# Fitting a helical minibinder to Cas2

The binding site on the CRISPR-associated endonuclease Cas2 from Hyphomicrobiales poses a problem of mixed chemistry. Its strands carry nonpolar side chains beside charged groups and backbone atoms, so a binder must cover the former without stripping the latter of hydrogen-bonding partners.

Target sequence: MPRARMFTVFAYDISDDRKRRRVATILEDSAVRVQNSVFEAWLSARQTEALKRRIEVLLVAGDNLRIYVLAQSGLSRSSAFGGPALGSTQTFLLI

Starting binder, 85 residues in three helices: MSKLQKKAKKVLEENFKAFKKLLKALVKNTSSKKLQKHYKKVFKEGVKESRKVFGKAIKNGNDEQLKDFIEDHEENLSVMQKLLQ

Structure prediction before any mutation:
């Protein structure tokens, strides 16, 4: 059975420049930036939770992180970068 | 259709409902009309692909494969429900 990947969007609002850059660095390992503070990727549930935990430890009162899951892919080949590109932008870090 | 096949289809549809709720929240919080259209398209294409690929997998799956499918999709649903809080 193919394992589900979720098309996941991370949107954050962080005022501290150093902290904001660290969050971006964490996300760039697994996702692609589509706006200054918005990243998207095809991730498993476990990958999403792991990224959420890594970012949450950096947040203080007044900061926020929003995570949205929009779709899933069940391609027979596991994809670290997502499903087929039928009219959607794919981002991948195959390294 | 077997009981496991029915359960697998049900949990898949529950995942689609959670995806739609998260899409609505994202669109509500996204000012870029270009990104809104992109995310709506990703959702529509994702549901279409999931029905095609996972529908075939459910139809052809043995009991062990169907149990793995259900567990995987229940895990995804749990993650999405936490995100909706």
């Amino acid at each position: 059975m193919p394992r589900a990947r979720m098309f996941t969007v991370f949107a954050y609002d962080i005022s501290d420049d150093r902290k904001r850059r660290r969050v971006a660095t964490i996300l760039e390992d697994s996702a692609v930036r589509v706006q200054n503070s918005v990243f998207e990727a095809w991730l498993s549930a476990r990958q999403t939770e792991a990224l959420k935990r890594r970012i949450e430890v950096l947040l203080v009162a007044g900061d926020n992180l929003r995570i949205y899951v929009l779709a899933q892919s069940g391609l027979s080949r596991s994809s670290a970068f997502g499903g087929p590109a039928l009219g959607s932008t794919q981002t991948f870090l195959l390294i | 259709m077997s009981k496991l096949q029915k359960k697998a289809k049900k949990v898949l549809e529950e995942n689609f409902k959670a995806f739609k709720k998260l899409l609505k929240a994202l669109v509500k919080n996204t000012s870029s009309k270009k990104l809104q259209k992109h995310y709506k398209k990703v959702f529509k294409e994702g549901v279409k692909e999931s029905r095609k690929v996972f529908g075939k997998a459910i139809k052809n799956g043995n009991d062990e494969q169907l149990k793995d499918f259900i567990e995987d999709h229940e895990e995804n649903l749990s993650v999405m429900q936490k995100l909706l809080q």

All structures and binding effects described here are computed, not measured. Each variant carries substitutions in the binder and is compared with the reference, the best design so far.

## p.Ala25Thr

Problem: Binder Ala25, in helix 1, rests against target Tyr68. How does threonine fare there?

Solution: The variant ranks lower and has no reliable pose. Threonine's β-branch may suit the helix less well than alanine does.

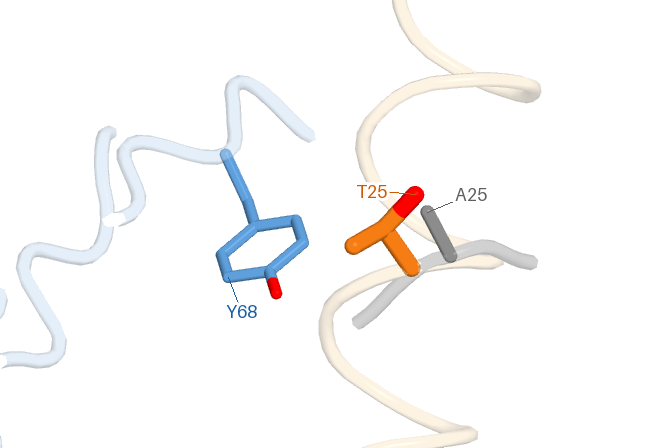
p.Ala25Thr overlaid on the reference pose near target Tyr68, with the old side chain gray, the new one orange and the target blue. Only one of the repeated predictions is pictured each time, with dashes for its possible hydrogen bonds; the discussion ignores those that don't recur across predictions.

## p.Tyr39Trp and p.Ala57Ile

Problem: In binder helix 2, Tyr39 covers target Phe7, Val9 and Leu70 and hydrogen-bonds to target Glu40, while Ala57 touches target Met1. What follows from enlarging both?

Solution: The calculation disfavors the pair, and docking becomes uncertain. Losing tyrosine's hydroxyl may matter, but the two effects cannot be separated.

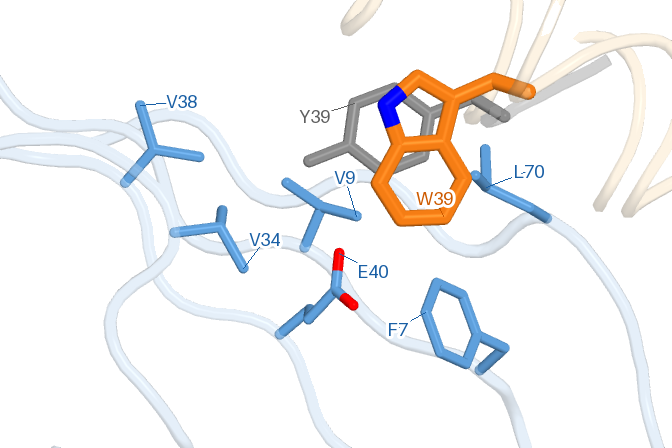
p.Tyr39Trp overlaid on the reference pose near target Phe7, Val9, Glu40 and Leu70.

## p.Glu75Pro

Problem: Binder Glu75, in helix 3, forms a salt bridge with target Arg46. What does proline do here?

Solution: It is predicted to impair binding, and no dependable complex emerges. Proline removes the charge and a backbone hydrogen-bond donor, probably straining the helix too.

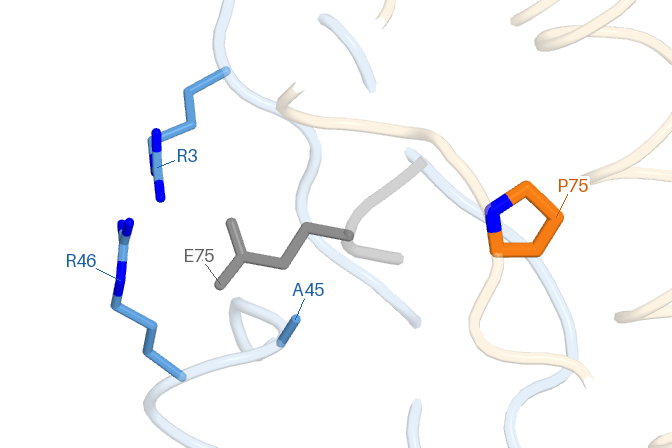
p.Glu75Pro overlaid on the reference pose near target Arg3, Ala45 and Arg46.

## p.Gln65Trp

Problem: Binder Gln65, in helix 3, lies against target Met1. How does tryptophan compare?

Solution: The variant underperforms in silico, with no trustworthy placement. A chain terminus may offer too little shelter for a large ring.

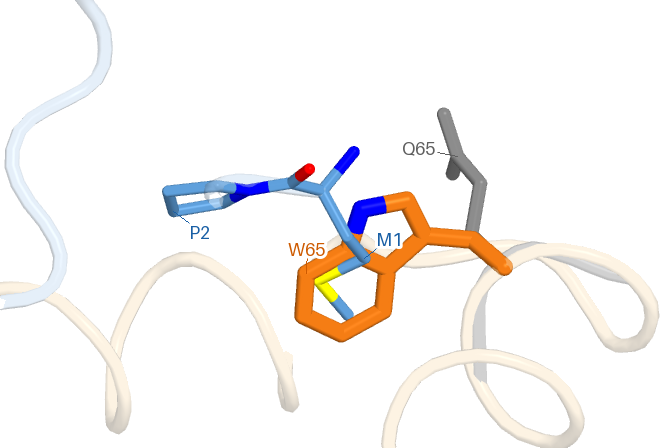
p.Gln65Trp overlaid on the reference pose near target Met1 and Pro2.

## p.Glu49Pro

Problem: Binder Glu49, in helix 2, only grazes target Ser73 and Leu75. What happens with proline?

Solution: A weaker binder is expected, and its pose is unresolved. With so little contact to lose, helix distortion is a plausible cause.

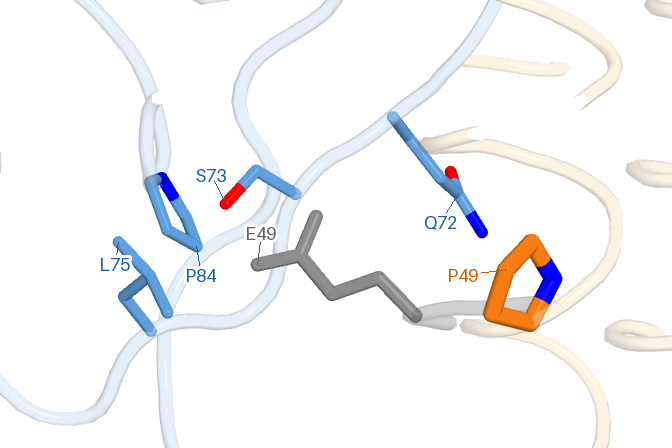
p.Glu49Pro overlaid on the reference pose near target Ser73 and Leu75.

## p.Glu45Ala and p.Glu49Lys

Problem: In binder helix 2, Glu45 has no persistent target contact, and Glu49 skims target Ser73 and Leu75. What if they become alanine and lysine?

Solution: The pair ranks lower, without a credible pose. The contacts do not explain this, though the binder does become more positively charged.

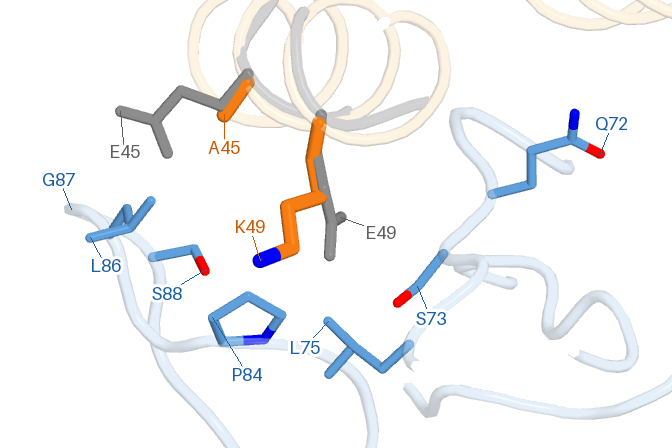
p.Glu45Ala and p.Glu49Lys overlaid on the reference pose near target Ser73, Leu75 and Leu86.

## p.Leu22Met

Problem: Binder Leu22, in helix 1, meets target Val69. How does unbranched methionine compare?

Solution: It is predicted to improve binding greatly, and the variant becomes the reference. Met22 reaches target Tyr68 as well as Val69, and binder Asn29 gains a hydrogen bond to that tyrosine. Some contacts with target Met1 and Pro2 disappear. A flexible side chain may let helix 1 settle better along the strand.

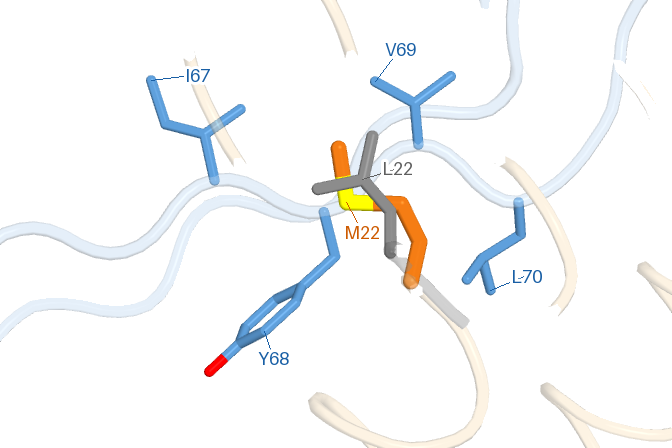
p.Leu22Met near target Tyr68 and Val69.

## p.Phe19Gln

Problem: Binder Phe19, in helix 1, spans target Met6 and the stretch from Val69 to Gln72. What does glutamine do there?

Solution: The variant ranks higher and takes over as the reference. The pose shifts, leaving Gln19 against target Val69, Leu70 and Ala71. Binder Asn15, Asn29 and Tyr39 gain packing against target Gln72, Arg66 and Glu40, respectively. Removing the rigid ring may allow a better overall fit.

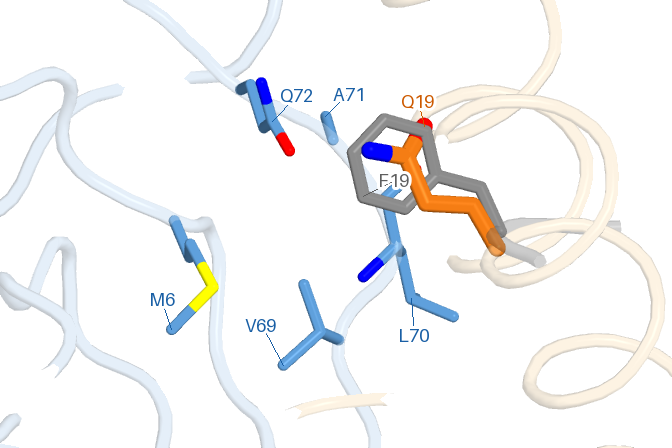
p.Phe19Gln near target Val69, Leu70, Ala71 and Gln72.

## p.Leu35Phe

Problem: Binder Leu35, in helix 2, leans on target Gln35. How is phenylalanine received?

Solution: The calculation strongly disfavors it and finds no convincing pose. The ring may be too bulky for this spot.

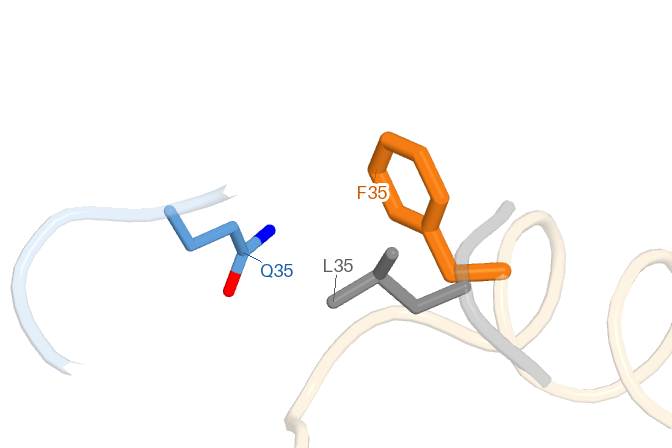
p.Leu35Phe overlaid on the reference pose near target Gln35.

## p.Tyr39His

Problem: Binder Tyr39 now contacts target Val9, Leu70 and Glu40, hydrogen-bonding to the last. What does histidine change?

Solution: A much weaker binder is expected, with no settled pose. The shorter, more polar ring probably cannot both cover the nonpolar patch and reach the carboxylate.

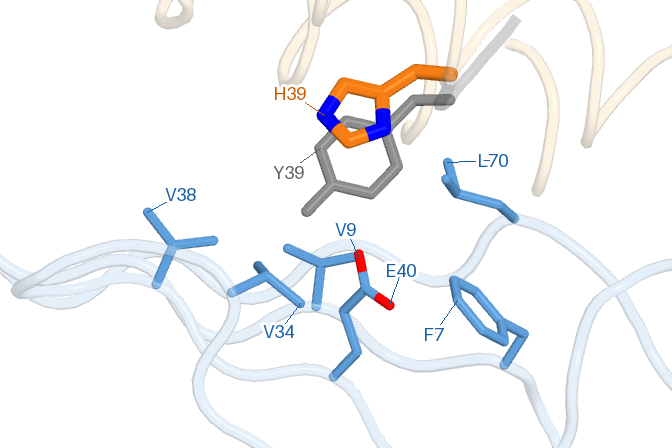
p.Tyr39His overlaid on the reference pose near target Val9, Glu40 and Leu70.

## p.Met22Gln

Problem: Binder Met22 lies across target Tyr68 and Val69. How does a polar side chain of similar length, glutamine, perform?

Solution: It ranks about level, so methionine stays. Gln22 keeps touching target Val69 and hydrogen-bonds to its backbone, but loses target Tyr68, and some packing elsewhere lapses. The new bond may offset those losses.

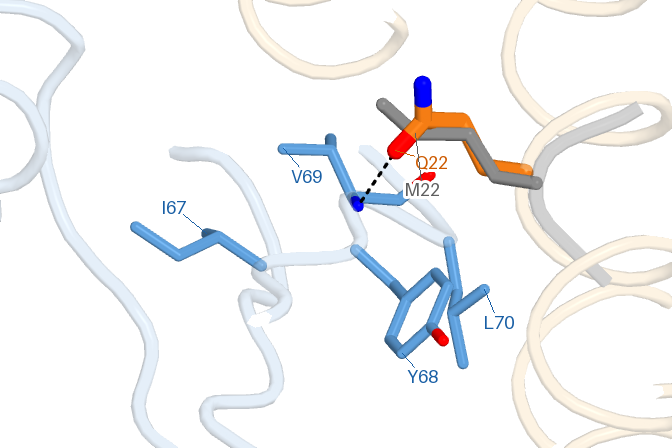
p.Met22Gln near target Tyr68 and Val69.

## p.His38Tyr

Problem: Binder His38, in helix 2, hydrogen-bonds to target Glu40. What is the effect of tyrosine?

Solution: Predicted binding hardly changes, and the reference stands. Tyr38 keeps the bond and adds packing against target Glu40, Leu86 and Phe92. Those additions apparently contribute little.

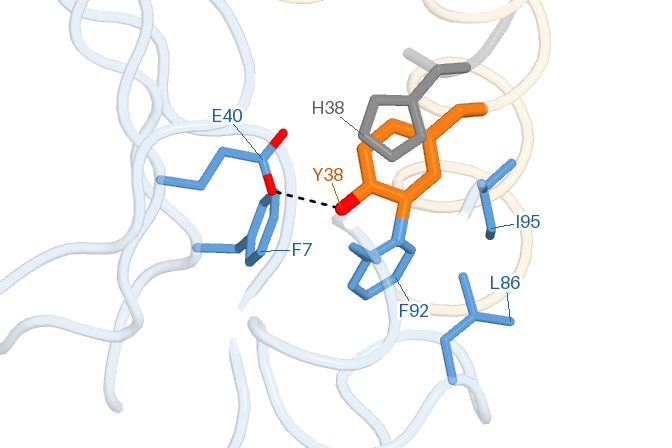
p.His38Tyr near target Glu40, Leu86 and Phe92.

## p.Glu75Trp

Problem: Binder Glu75 now forms a salt bridge with target Arg3 and touches target Ala45. How does tryptophan fare?

Solution: It underperforms badly in silico. The pose shifts, Trp75 lies against target Arg46, and the Arg3 bridge is gone. So is one between binder Lys82 and target Glu49, along with some packing. As with proline, losing the acid beside target arginines probably hurts.

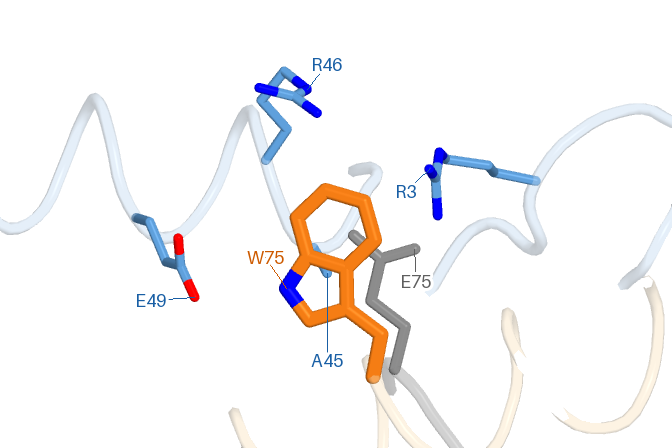
p.Glu75Trp near target Arg3, Ala45, Arg46 and Glu49.

## p.His38Arg

Problem: Binder His38 hydrogen-bonds to target Glu40. What does arginine's full positive charge do?

Solution: The calculation is essentially indifferent, and histidine remains. Arg38 forms a salt bridge with target Glu40, while binder Val42 loses target Leu70. The cost of desolvating the charges may cancel their attraction.

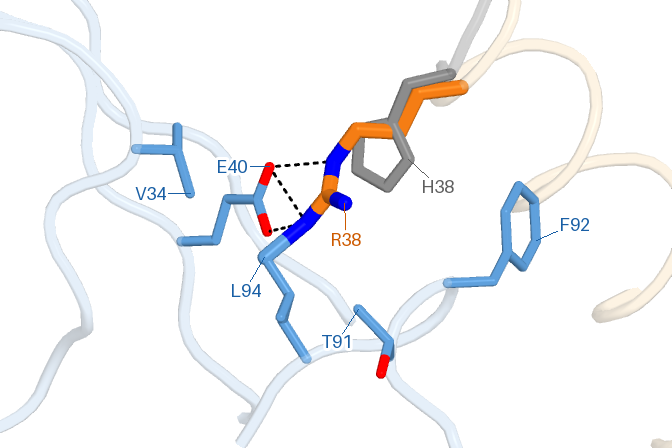
p.His38Arg near target Glu40 and Phe92.

## p.Glu45Met and p.Ser50Gln

Problem: In binder helix 2, Glu45 lacks a lasting target contact, and Ser50 hydrogen-bonds to the backbone of target Gln72. What do methionine and glutamine do together?

Solution: The variant is expected to be a stronger binder and becomes the reference. Gln50 keeps the backbone bond and adds packing against target Ala71 and Gln72, while Met45 makes no consistent contact. Binder Asn15 and Asn76 gain hydrogen bonds to target Gln72, and binder Gln19 to the backbone of target Leu70, though some helix 1 packing is lost. This polar network may explain the gain, but neither substitution is tested alone.

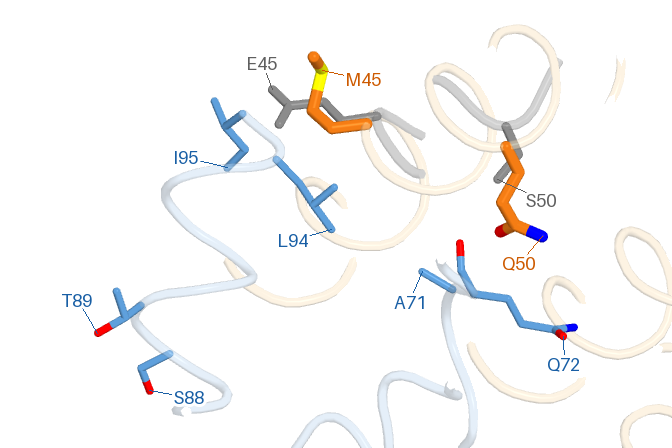
p.Glu45Met and p.Ser50Gln with target Ala71, Gln72, Ser88 and Leu94.

## p.Ala25Met

Problem: Binder Ala25 still abuts target Tyr68. How does methionine compare?

Solution: The two rank about equally, so alanine is kept. Met25 touches the same tyrosine, while binder Asp72 loses packing against target Ala4. Extra length seems tolerated but finds no new partner.

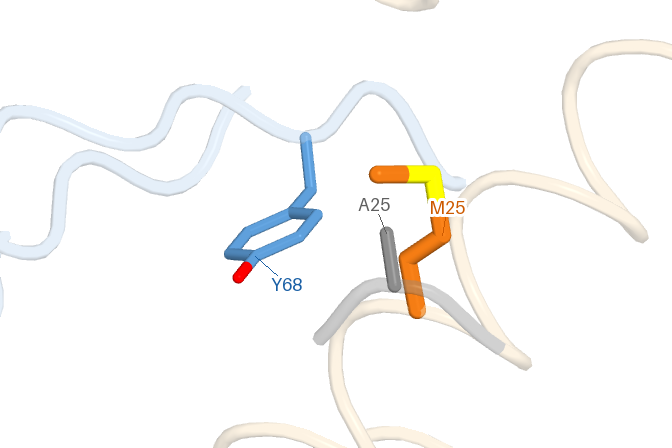
p.Ala25Met near target Tyr68.

## p.Ala25Trp and p.Leu83Phe

Problem: Binder Ala25 touches target Tyr68, and binder Leu83, in helix 3, touches target Lys52 and Ile67. What follows from introducing tryptophan and phenylalanine?

Solution: The pair is predicted to impair binding severely. Both rings keep the old partners, Phe83 adds target Thr48, and binder Leu26 regains target Leu70. However, binder Gln19 loses its hydrogen bonds to target Gln72 and the Leu70 backbone, and binder Asn29 leaves target Arg66. Either ring, or both, may push helix 1 out of position.

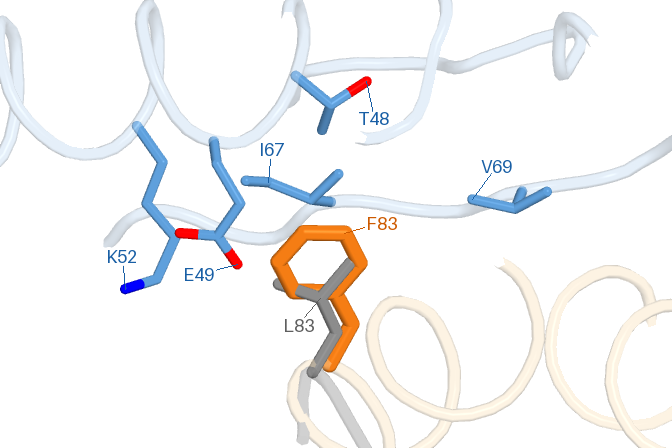
p.Leu83Phe near target Thr48, Lys52 and Ile67.

## p.Leu23Pro and p.Glu49Asp

Problem: Binder Leu23, in helix 1, contacts target Leu70, while binder Glu49 now has no regular target partner. How do proline and aspartate fare?

Solution: The variant ranks far lower and cannot be placed reliably. Proline within a contact helix is the obvious suspect, but aspartate is also a poorer helix former than glutamate.

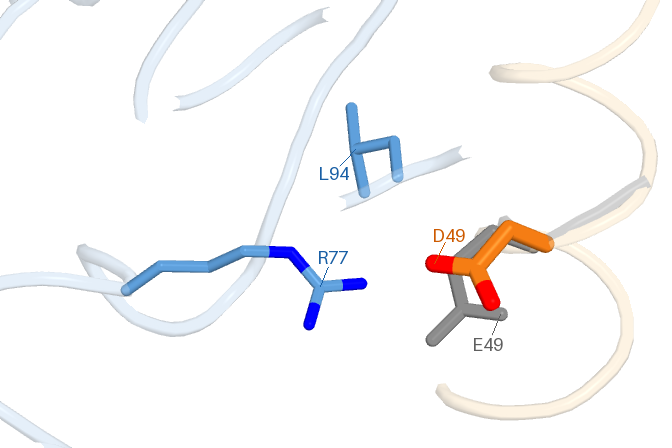
p.Glu49Asp overlaid on the reference pose near target Arg77 and Leu94.

## p.Tyr39Arg

Problem: Binder Tyr39 covers target Phe7, Val9 and Leu70 and hydrogen-bonds to target Glu40. What does arginine do in its place?

Solution: It is heavily disfavored by the calculation, and the pose is undetermined. Arginine could pair with the glutamate, but would probably bring charge into a nonpolar patch that tyrosine's ring suits better.

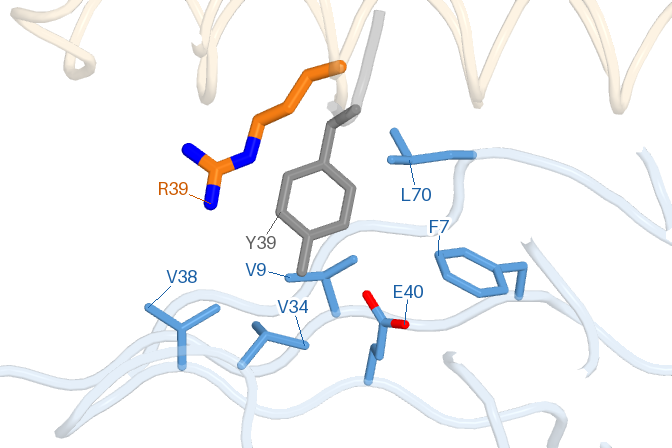
p.Tyr39Arg overlaid on the reference pose near target Phe7, Val9, Glu40 and Leu70.

## The resulting design

The best design carries p.Phe19Gln, p.Leu22Met, p.Glu45Met and p.Ser50Gln. It ranks far higher than the start, and its interface is predicted with confidence.

Final sequence: MSKLQKKAKKVLEENFKAQKKMLKALVKNTSSKKLQKHYKKVFKMGVKEQRKVFGKAIKNGNDEQLKDFIEDHEENLSVMQKLLQ

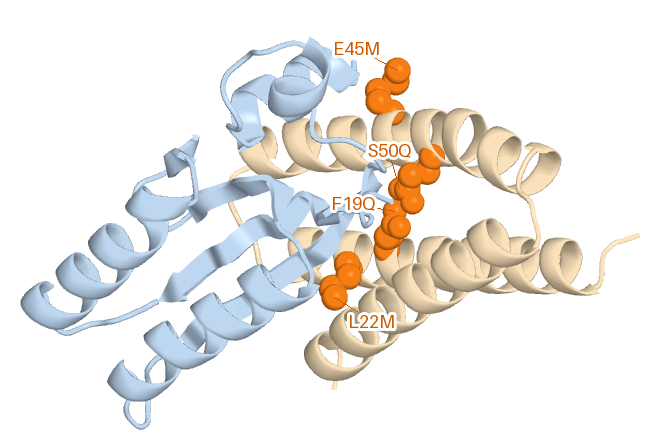
The final complex, with the target pale blue, the binder pale orange and the substituted side chains as orange spheres.

## What this target wants

Along the target strand from Tyr68 to Gln72, the predictions favor flexible, unbranched side chains: methionine or glutamine at binder position 22, and glutamine at 19. Binder Asn15, Gln19, Gln50 and Asn76 form a hydrogen-bond network around target Gln72, although Gln50 is favored only as tested, together with Met45.

Over target Phe7, Val9 and Leu70, the predictions favor Tyr39, which combines a nonpolar ring with a hydrogen bond to target Glu40. Binder Leu23, Leu26 and Val42 complete that patch. Position 38 accepts histidine, tyrosine or arginine as a partner for the same glutamate, and position 25 accepts alanine or methionine. In binder helix 3, Glu75 is favored opposite target Arg3, while Met80 and Leu83 cover target Val69 and Ile67.

The calculations argue against proline within the helices, replacing Tyr39, threonine at 25, and large rings at 35, 65 or 75, or at 25 and 83 together. Additional contacts alone do not ensure stronger predicted binding, especially when existing hydrogen bonds or salt bridges are lost.